# Designing a minibinder against a glucose-family PTS IIA component

The target is the IIA component of a glucose-subfamily phosphotransferase system (PTS) from Anaerostipes, or possibly one domain of it.

Target sequence: MALFSKGKEVFGCPMDGEVRPLDETPDRAFADGLLGDGVVIFPSGDKVFAPSAAKVNFTFPTRHAVGLETKSGYEYLIHVGINTNQLKGEGFHIYVEPGDYVNKGQLLLEFDQKLLKEKNLSEATPIVFANVENDNIEVLKAGRVKANEDLMVVKK

The site is a hydrophobic patch (target Leu34, Leu35, Phe58, Phe60 and Leu77) beside His64 and His79. Around it lie the target's polar Asp27, Asn57, Glu75, Asn83, Asn85, Gln86 and Lys88. The 89-residue binder lays helix 2 across the patch, with helix 3 near target Lys88.

Starting binder: MSEEEKEEFEKEKEKLKKLFKKAIEALAKRLEEESDADIRFLFVSLVDMLDSLDEMDDEDDEDLLEIIQDFTEENLDKIEKFIEEFEEQ

Predicted starting complex, target first:
Amino acid sequence: MALFSKGKEVFGCPMDGEVRPLDETPDRAFADGLLGDGVVIFPSGDKVFAPSAAKVNFTFPTRHAVGLETKSGYEYLIHVGINTNQLKGEGFHIYVEPGDYVNKGQLLLEFDQKLLKEKNLSEATPIVFANVENDNIEVLKAGRVKANEDLMVVKK
Amino acid sequence: MSEEEKEEFEKEKEKLKKLFKKAIEALAKRLEEESDADIRFLFVSLVDMLDSLDEMDDEDDEDLLEIIQDFTEENLDKIEKFIEEFEEQ
């Protein structure tokens, strides 16, 4: 019985929202793939859940982003909003720190959507894989998604 | 904010932008050669902070500049090491 995918792994959606192609991210570094390939979610909710079981590799001092790595070696970043580091952590509550191990679906952080709107900041949330080529990412959803639904199948 | 404080703010901002541009180039090259979580964290952080420095025109951003300064000081040895290595090829 050979049930092992050859590096394939299913990643859940980290938030309620609308999934769009990464090149629609209103930030050139993300949209052009400088930081990796993936998708962007325009959120309708204020919570971010882990797409997979993973180790937390890093968090930002301004609490708006988290870097994760699966046991199989997939490295990915979830970055809430664009230019949201200018809030200096205001409106963000992060529940993890580097070195933590999280389960798929575990709450990683919450953010104040009202504050982002008041400051005229985009809530667009890119999810990008640092070490995966675009051809190896299959996006399972387009448009409306809910947190923890299957979102992407990724292989090395 | 006094005129002297405005001048120091702009001077420090430009100093950091210059450093970050060099570091980002060096780190991008290093990541092409080998993936590393600590190097990637630094790379992503500097890209994100450079975007903030580019948009930082408001005197109300002093606290954000201080956060960026603290991060830079904490990582300065690494940043300078990667720049030096890149420039030596």

Every structure and binding effect here is a model's prediction, presumably a reasonable guess but never a measurement. All mutations are in the binder, and each design is compared with the working design, the best one so far.

## Around the hydrophobic patch

S35P leaves predicted binding about the same. Binder Ser35, in a loop, only grazes target Glu75 and Asn131, and proline still grazes Glu75, so there seems little to lose. Serine stays.

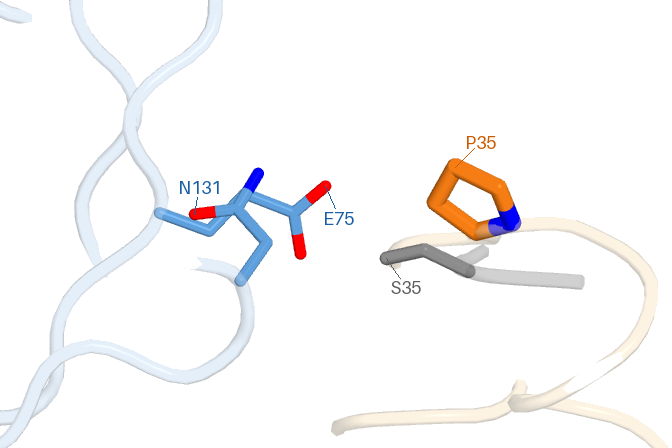
S35P near target Glu75 and Asn131, with the old side chain gray, the new one orange and target residues blue. Each close-up shows one of several predicted models, with close polar atoms joined by dashes; the text goes by what most predictions agree on, which may be fewer bonds.

The predicted effect of L64F is neutral. Leucine on helix 3 rests against target Gln86 and Lys88, and the larger ring also reaches Asn85. The extra contact brings no evident gain, and the mutation is not kept.

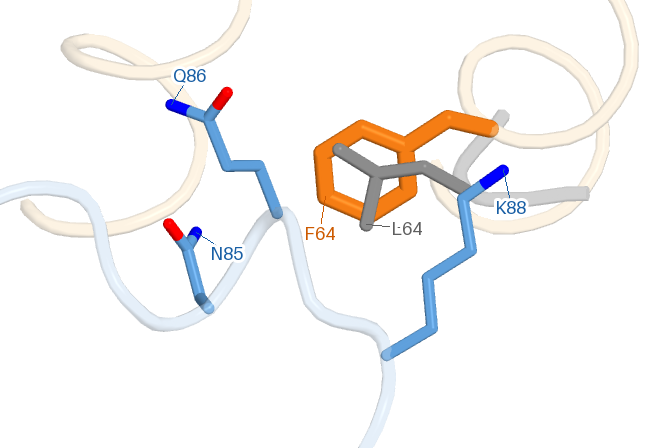
L64F beside target Asn85, Gln86 and Lys88.

Together, V44T, D63Q and I67L hardly move computed binding. Threonine on helix 2 trades valine's contacts with target Phe60 and Leu77 for Leu35. On helix 3, Gln63 stays against target Lys88, while Leu67 leaves it and brushes Thr62. Binder Glu55 loses its hydrogen bond to target Asn83. These changes could be minor or offsetting, and none is kept.

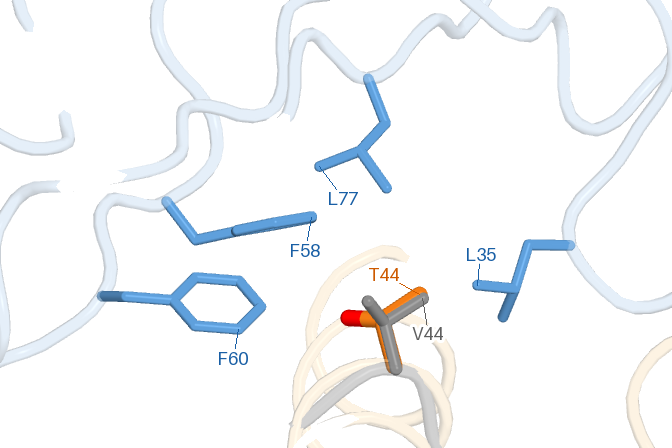
V44T among target Leu35, Phe58, Phe60 and Leu77.

E55V is neither favored nor disfavored by the calculation. Valine on helix 2 cannot make glutamate's hydrogen bond to target Asn83 and only skims Gln86, which suggests that bond is worth little. Glutamate stays.

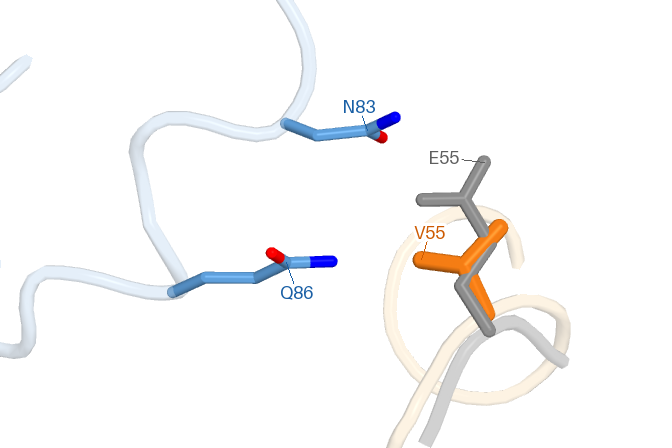
E55V near target Asn83 and Gln86.

With F71W, predicted binding is essentially unchanged. Neither ring on helix 3 makes steady contact with the target, yet the pose shifts. Binder Arg40 loses its salt bridge to target Glu75, and binder Phe41 leaves target Phe60. New contacts form around target Gly36 and Ala130, and one clash of like charges replaces another. The starting binder remains the working design.

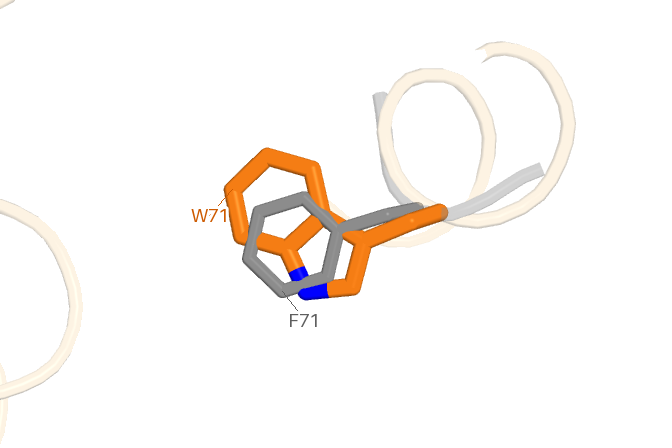
F71W, with the old binder laid onto the new pose and no target residue close enough to draw.

## The polar end of helix 2

D51N with L64F gives a better predicted binder, which becomes the working design. Binder Asp51 sits close to target Asp27, negative against negative, whereas asparagine can donate a hydrogen bond to it and does. Phe64 again reaches target Asn85, and binder Arg40 picks up target Phe58. Since L64F alone is neutral, relieving the repulsion is the likelier cause, although the two mutations may cooperate.

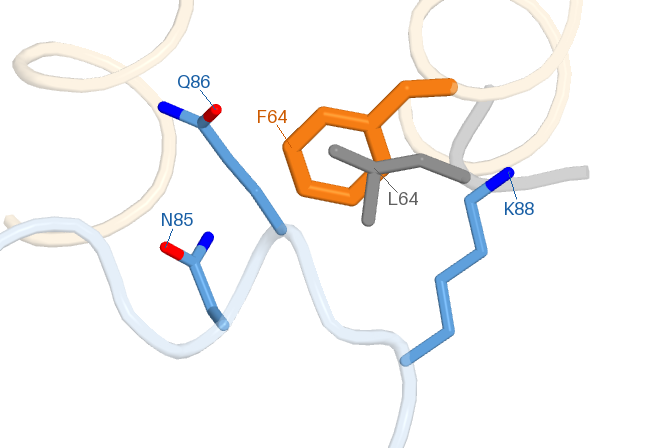
L64F with target Asn85, Gln86 and Lys88.

Computed binding goes up sharply with E55H, and it is carried forward. Glutamate's hydrogen bond to target Asn83 gives way to a glancing contact from histidine, which does not explain the gain. Nor is removing the charge a sufficient explanation, since valine did that to no effect in the starting binder.

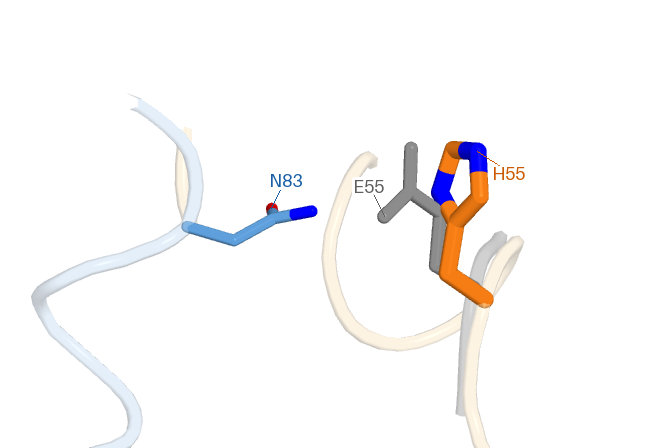
E55H next to target Asn83.

## The central face and its neighbors

The combination of E33K, A37S and I67A is strongly disfavored by the calculation. Position 33 on helix 1 has no steady target contact either way. Ser37 leaves target Asn57 to hydrogen-bond with Glu75 and lean on Ala130, and the short Ala67 loses target Lys88. The pose shifts, pulling binder Arg40 off target Phe58 and binder Phe41 off target Phe60, and bringing binder Asp38 near the like-charged target Glu75. That rearrangement may be the cost, but no single mutation can be blamed. All are dropped.

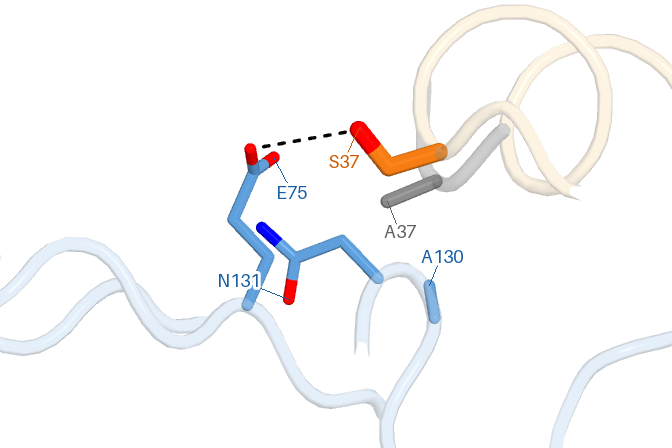
A37S near target Glu75, Ala130 and Asn131, with the old binder laid onto the new pose.

V44L plus M49L makes a much poorer predicted binder and is discarded. The model cannot place it with confidence, so there are no new contacts to read. Binder Val44 nestles against target Phe60 and Leu77, while Met49 only grazes target Asn85. Leucine may be too bulky at 44, where the valine-sized threonine was tolerated, though it is not tested alone.

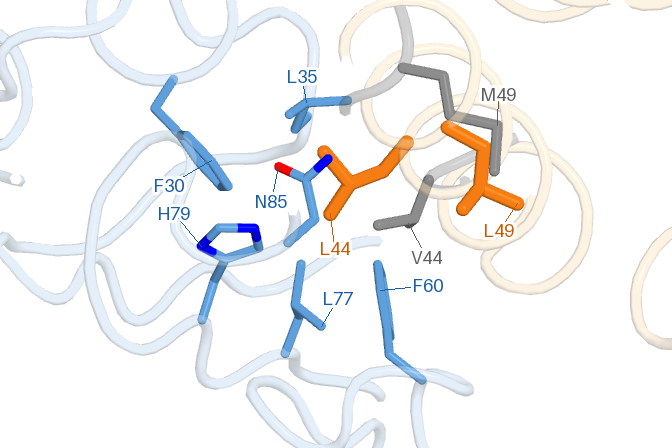
V44L and M49L with target Phe30, Leu35, Phe60, Leu77, His79 and Asn85.

Predicted binding is far weaker with R40Q, D48S and D63K, and these are dropped too. Again, no reliable pose emerges. In the working design, Arg40 forms a salt bridge with target Glu75, and Asp48 hydrogen-bonds to target His64 and His79. Glutamine lacks the charge, serine is probably too short to span both histidines, and Lys63 would put a positive charge near target Lys88. Any of these could contribute.

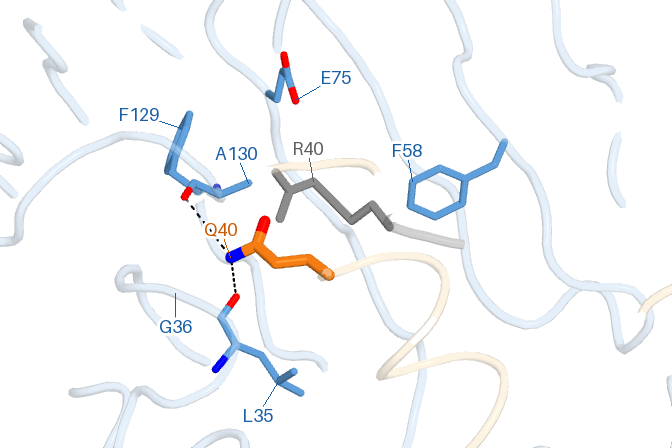
R40Q with target Leu35, Phe58, Glu75 and Ala130.

The predicted effect of R40Y, F43H and M49Y is positive, and this becomes the working design. Tyr40 gives up the salt bridge but keeps target Phe58 and Ala130, adds Leu77, and hydrogen-bonds to the backbone of Leu35. His43 retains phenylalanine's contacts with target Leu34 and Leu35 and adds a hydrogen bond to the Leu34 backbone. Rings with polar groups plausibly suit this spot, where greasy side chains adjoin accessible backbone.

Binder Tyr49, like methionine, only brushes target Asn85. Elsewhere, binder Ile24 meets target Leu34, and binder Asp63 forms a salt bridge with target Lys88. The credit belongs to the three mutations as a set.

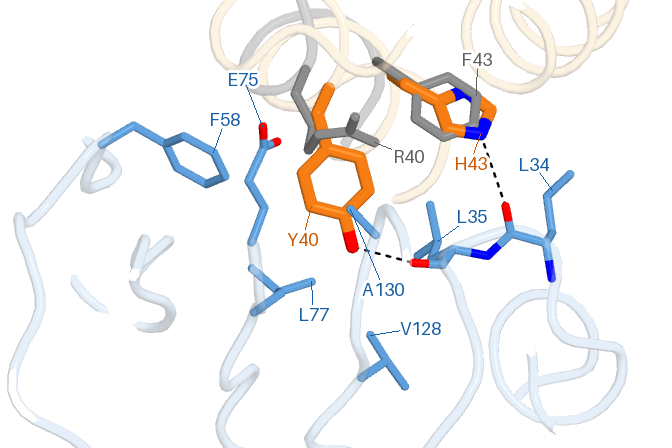
R40Y and F43H with target Leu34, Leu35, Phe58, Glu75, Leu77 and Ala130.

Computed binding goes down with E32K, Y40R and S45T, so none is kept. Arg40 holds the bond to the target Leu35 backbone but misses Leu77, and binder His43 and Ile24 both lose target Leu34. Lys32 and Thr45 only skim target Asn131 and Phe60, respectively. The lost contacts on the patch seem to outweigh new ones with target Ala29 and Asn83.

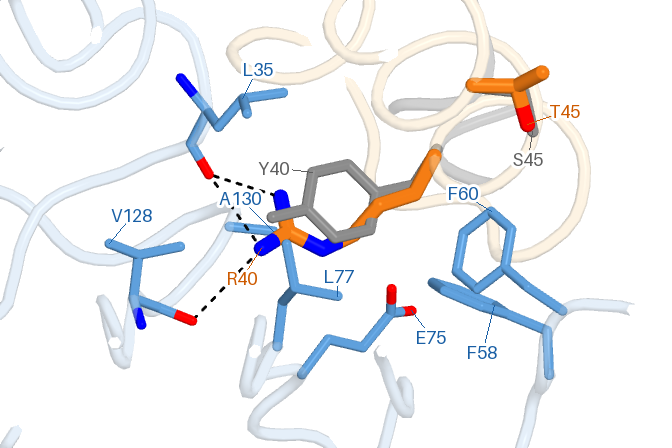
Y40R and S45T with target Leu35, Phe58, Phe60, Leu77 and Ala130.

## Along helix 2 and its flanking loops

S52L yields a poorer predicted binder, and serine stays. Its hydroxyl hydrogen-bonds to target Asn85, whereas leucine can only lie against Asn85 and Gln86. Binder Asp48 also stops packing against target His79. A small polar side chain appears to fit this corner better.

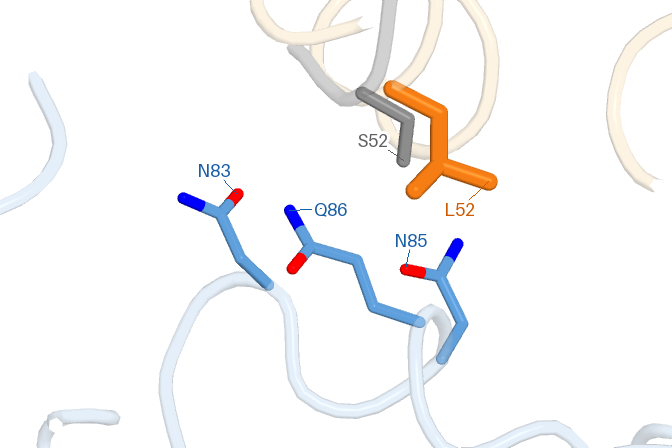
S52L beside target Asn83, Asn85 and Gln86.

With A37V, S45R and H55G, the predicted effect is strongly negative, and all are set aside. Val37 moves from target Asn57 to the charged Glu75, Arg45 presses onto target Phe58 and Phe60, and Gly55 has no steady target contact. Binder Phe41 and Asp48 gain contacts, but binder Tyr40 loses target Phe58, and others to target Leu34 and Glu75 vanish. Arginine may crowd the patch, while glycine removes the favorable histidine and tends to loosen helices. Their shares cannot be separated.

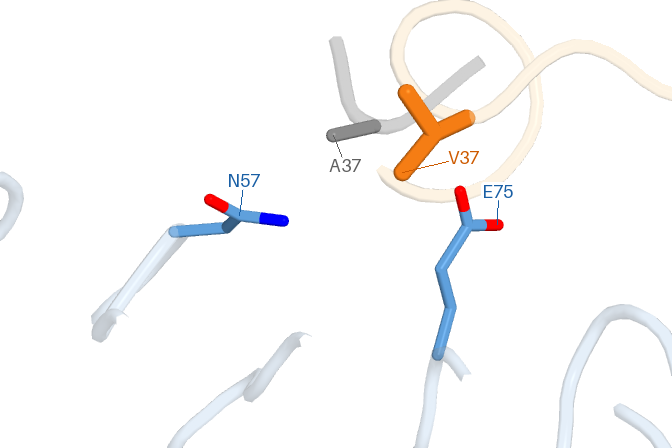
A37V near target Asn57 and Glu75.

S35P, A37S and S45T together make no real difference to predicted binding and are not kept. Pro35 stays against target Asn131 but cannot hydrogen-bond to Glu75 as serine now does. Ser37 bonds to target Glu75 and Asn57, perhaps compensating. Thr45, like serine, only grazes target Phe60.

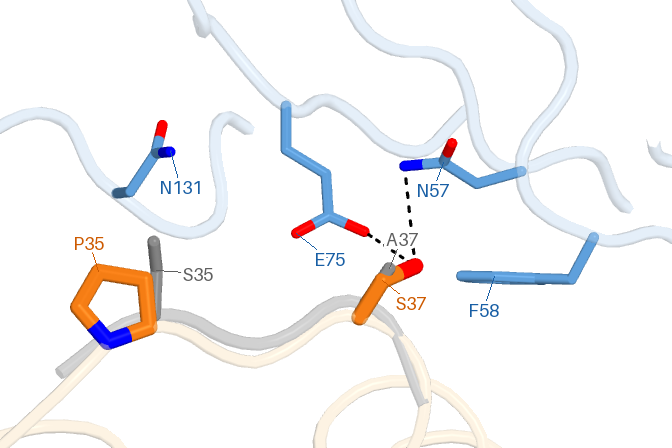
A37S and S35P with target Asn57, Phe58, Glu75 and Asn131.

A37S alone also leaves computed binding level, so alanine stays. Both side chains rest on target Asn57, and binder Ser35 loses its bond to target Glu75 at no apparent cost. This suggests A37S was not by itself behind the large drop with E33K and I67A, though the background differs.

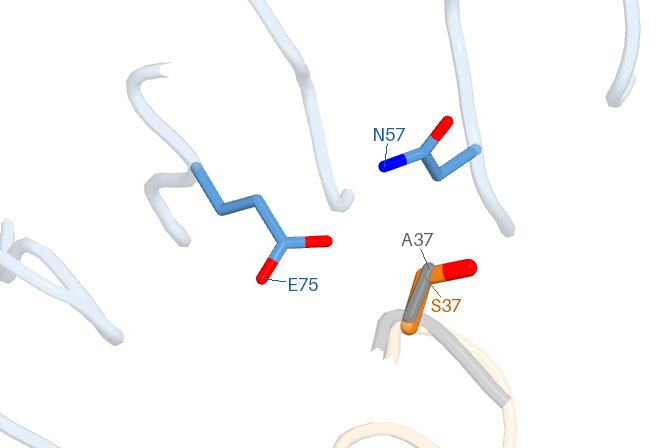
A37S with target Asn57 and Glu75.

M56I gives a comparable predicted binder and is not adopted. Neither side chain at this loop position makes steady contact with the target.

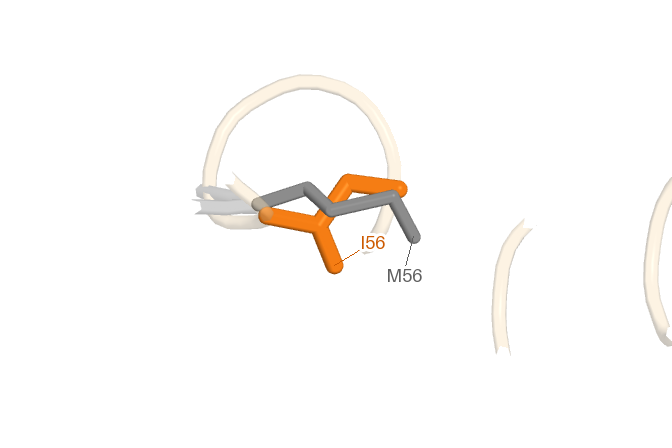
M56I, with no target residue close enough to draw.

Predicted binding is weaker with R30E and Y40R, and both are dropped. Position 30 on helix 1 stays clear of the target. Arg40 keeps target Phe58 and Ala130 but loses Leu77 and the Leu35 backbone bond, and binder His43 loses its bond to the target Leu34 backbone. Both designs that restore arginine lose the Leu77 contact and the His43 bond, which points to tyrosine as useful, although neither changes position 40 alone.

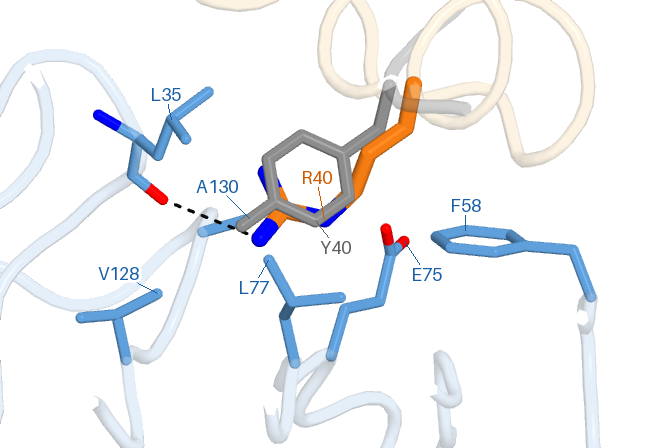
Y40R with target Leu35, Phe58, Glu75, Leu77 and Ala130.

## What this target wants

The best design combines R40Y, F43H, M49Y, D51N, E55H and L64F. It is a far better predicted binder than the start, with a confidently modelled interface.

Final binder: MSEEEKEEFEKEKEKLKKLFKKAIEALAKRLEEESDADIYFLHVSLVDYLNSLDHMDDEDDEDFLEIIQDFTEENLDKIEKFIEEFEEQ

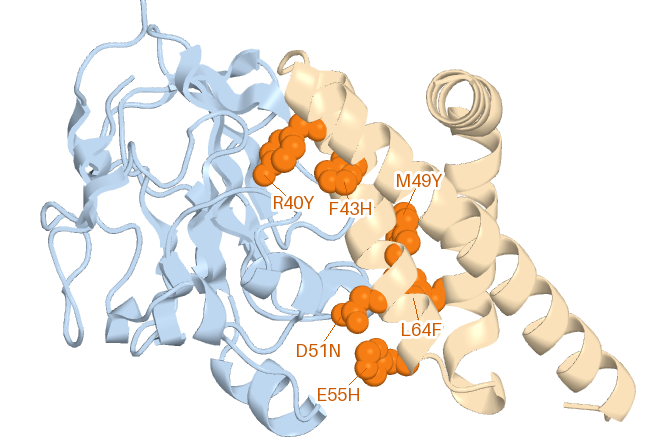
The final complex, with the target pale blue, the binder pale orange and the changed side chains as orange spheres.

The predictions favor a helix 2 that covers the hydrophobic patch and answers its polar border. Binder Tyr40 and His43 pair ring packing with hydrogen bonds to the target's Leu35 and Leu34 backbone. Binder Phe41 and a compact Val44 cover target Phe58, Phe60 and Leu77, and binder Asp48 bridges the two target histidines, though these positions are never mutated alone.

At the polar end, the calculation prefers a neutral hydrogen-bond donor at binder position 51, a small polar residue at 52 and, for unclear reasons, histidine at 55. Binder Asp63, Phe64 and Ile67 surround target Lys88, while positions 35, 56 and 71 tolerate the substitutions tried.

The predictions argue against an acid facing target Asp27, leucine at binder position 52 and a return to arginine at 40. More tentatively, since the evidence comes from combined mutations, they disfavor extra bulk at 44, a long charged side chain at 45, shortening Asp48 and glycine at 55.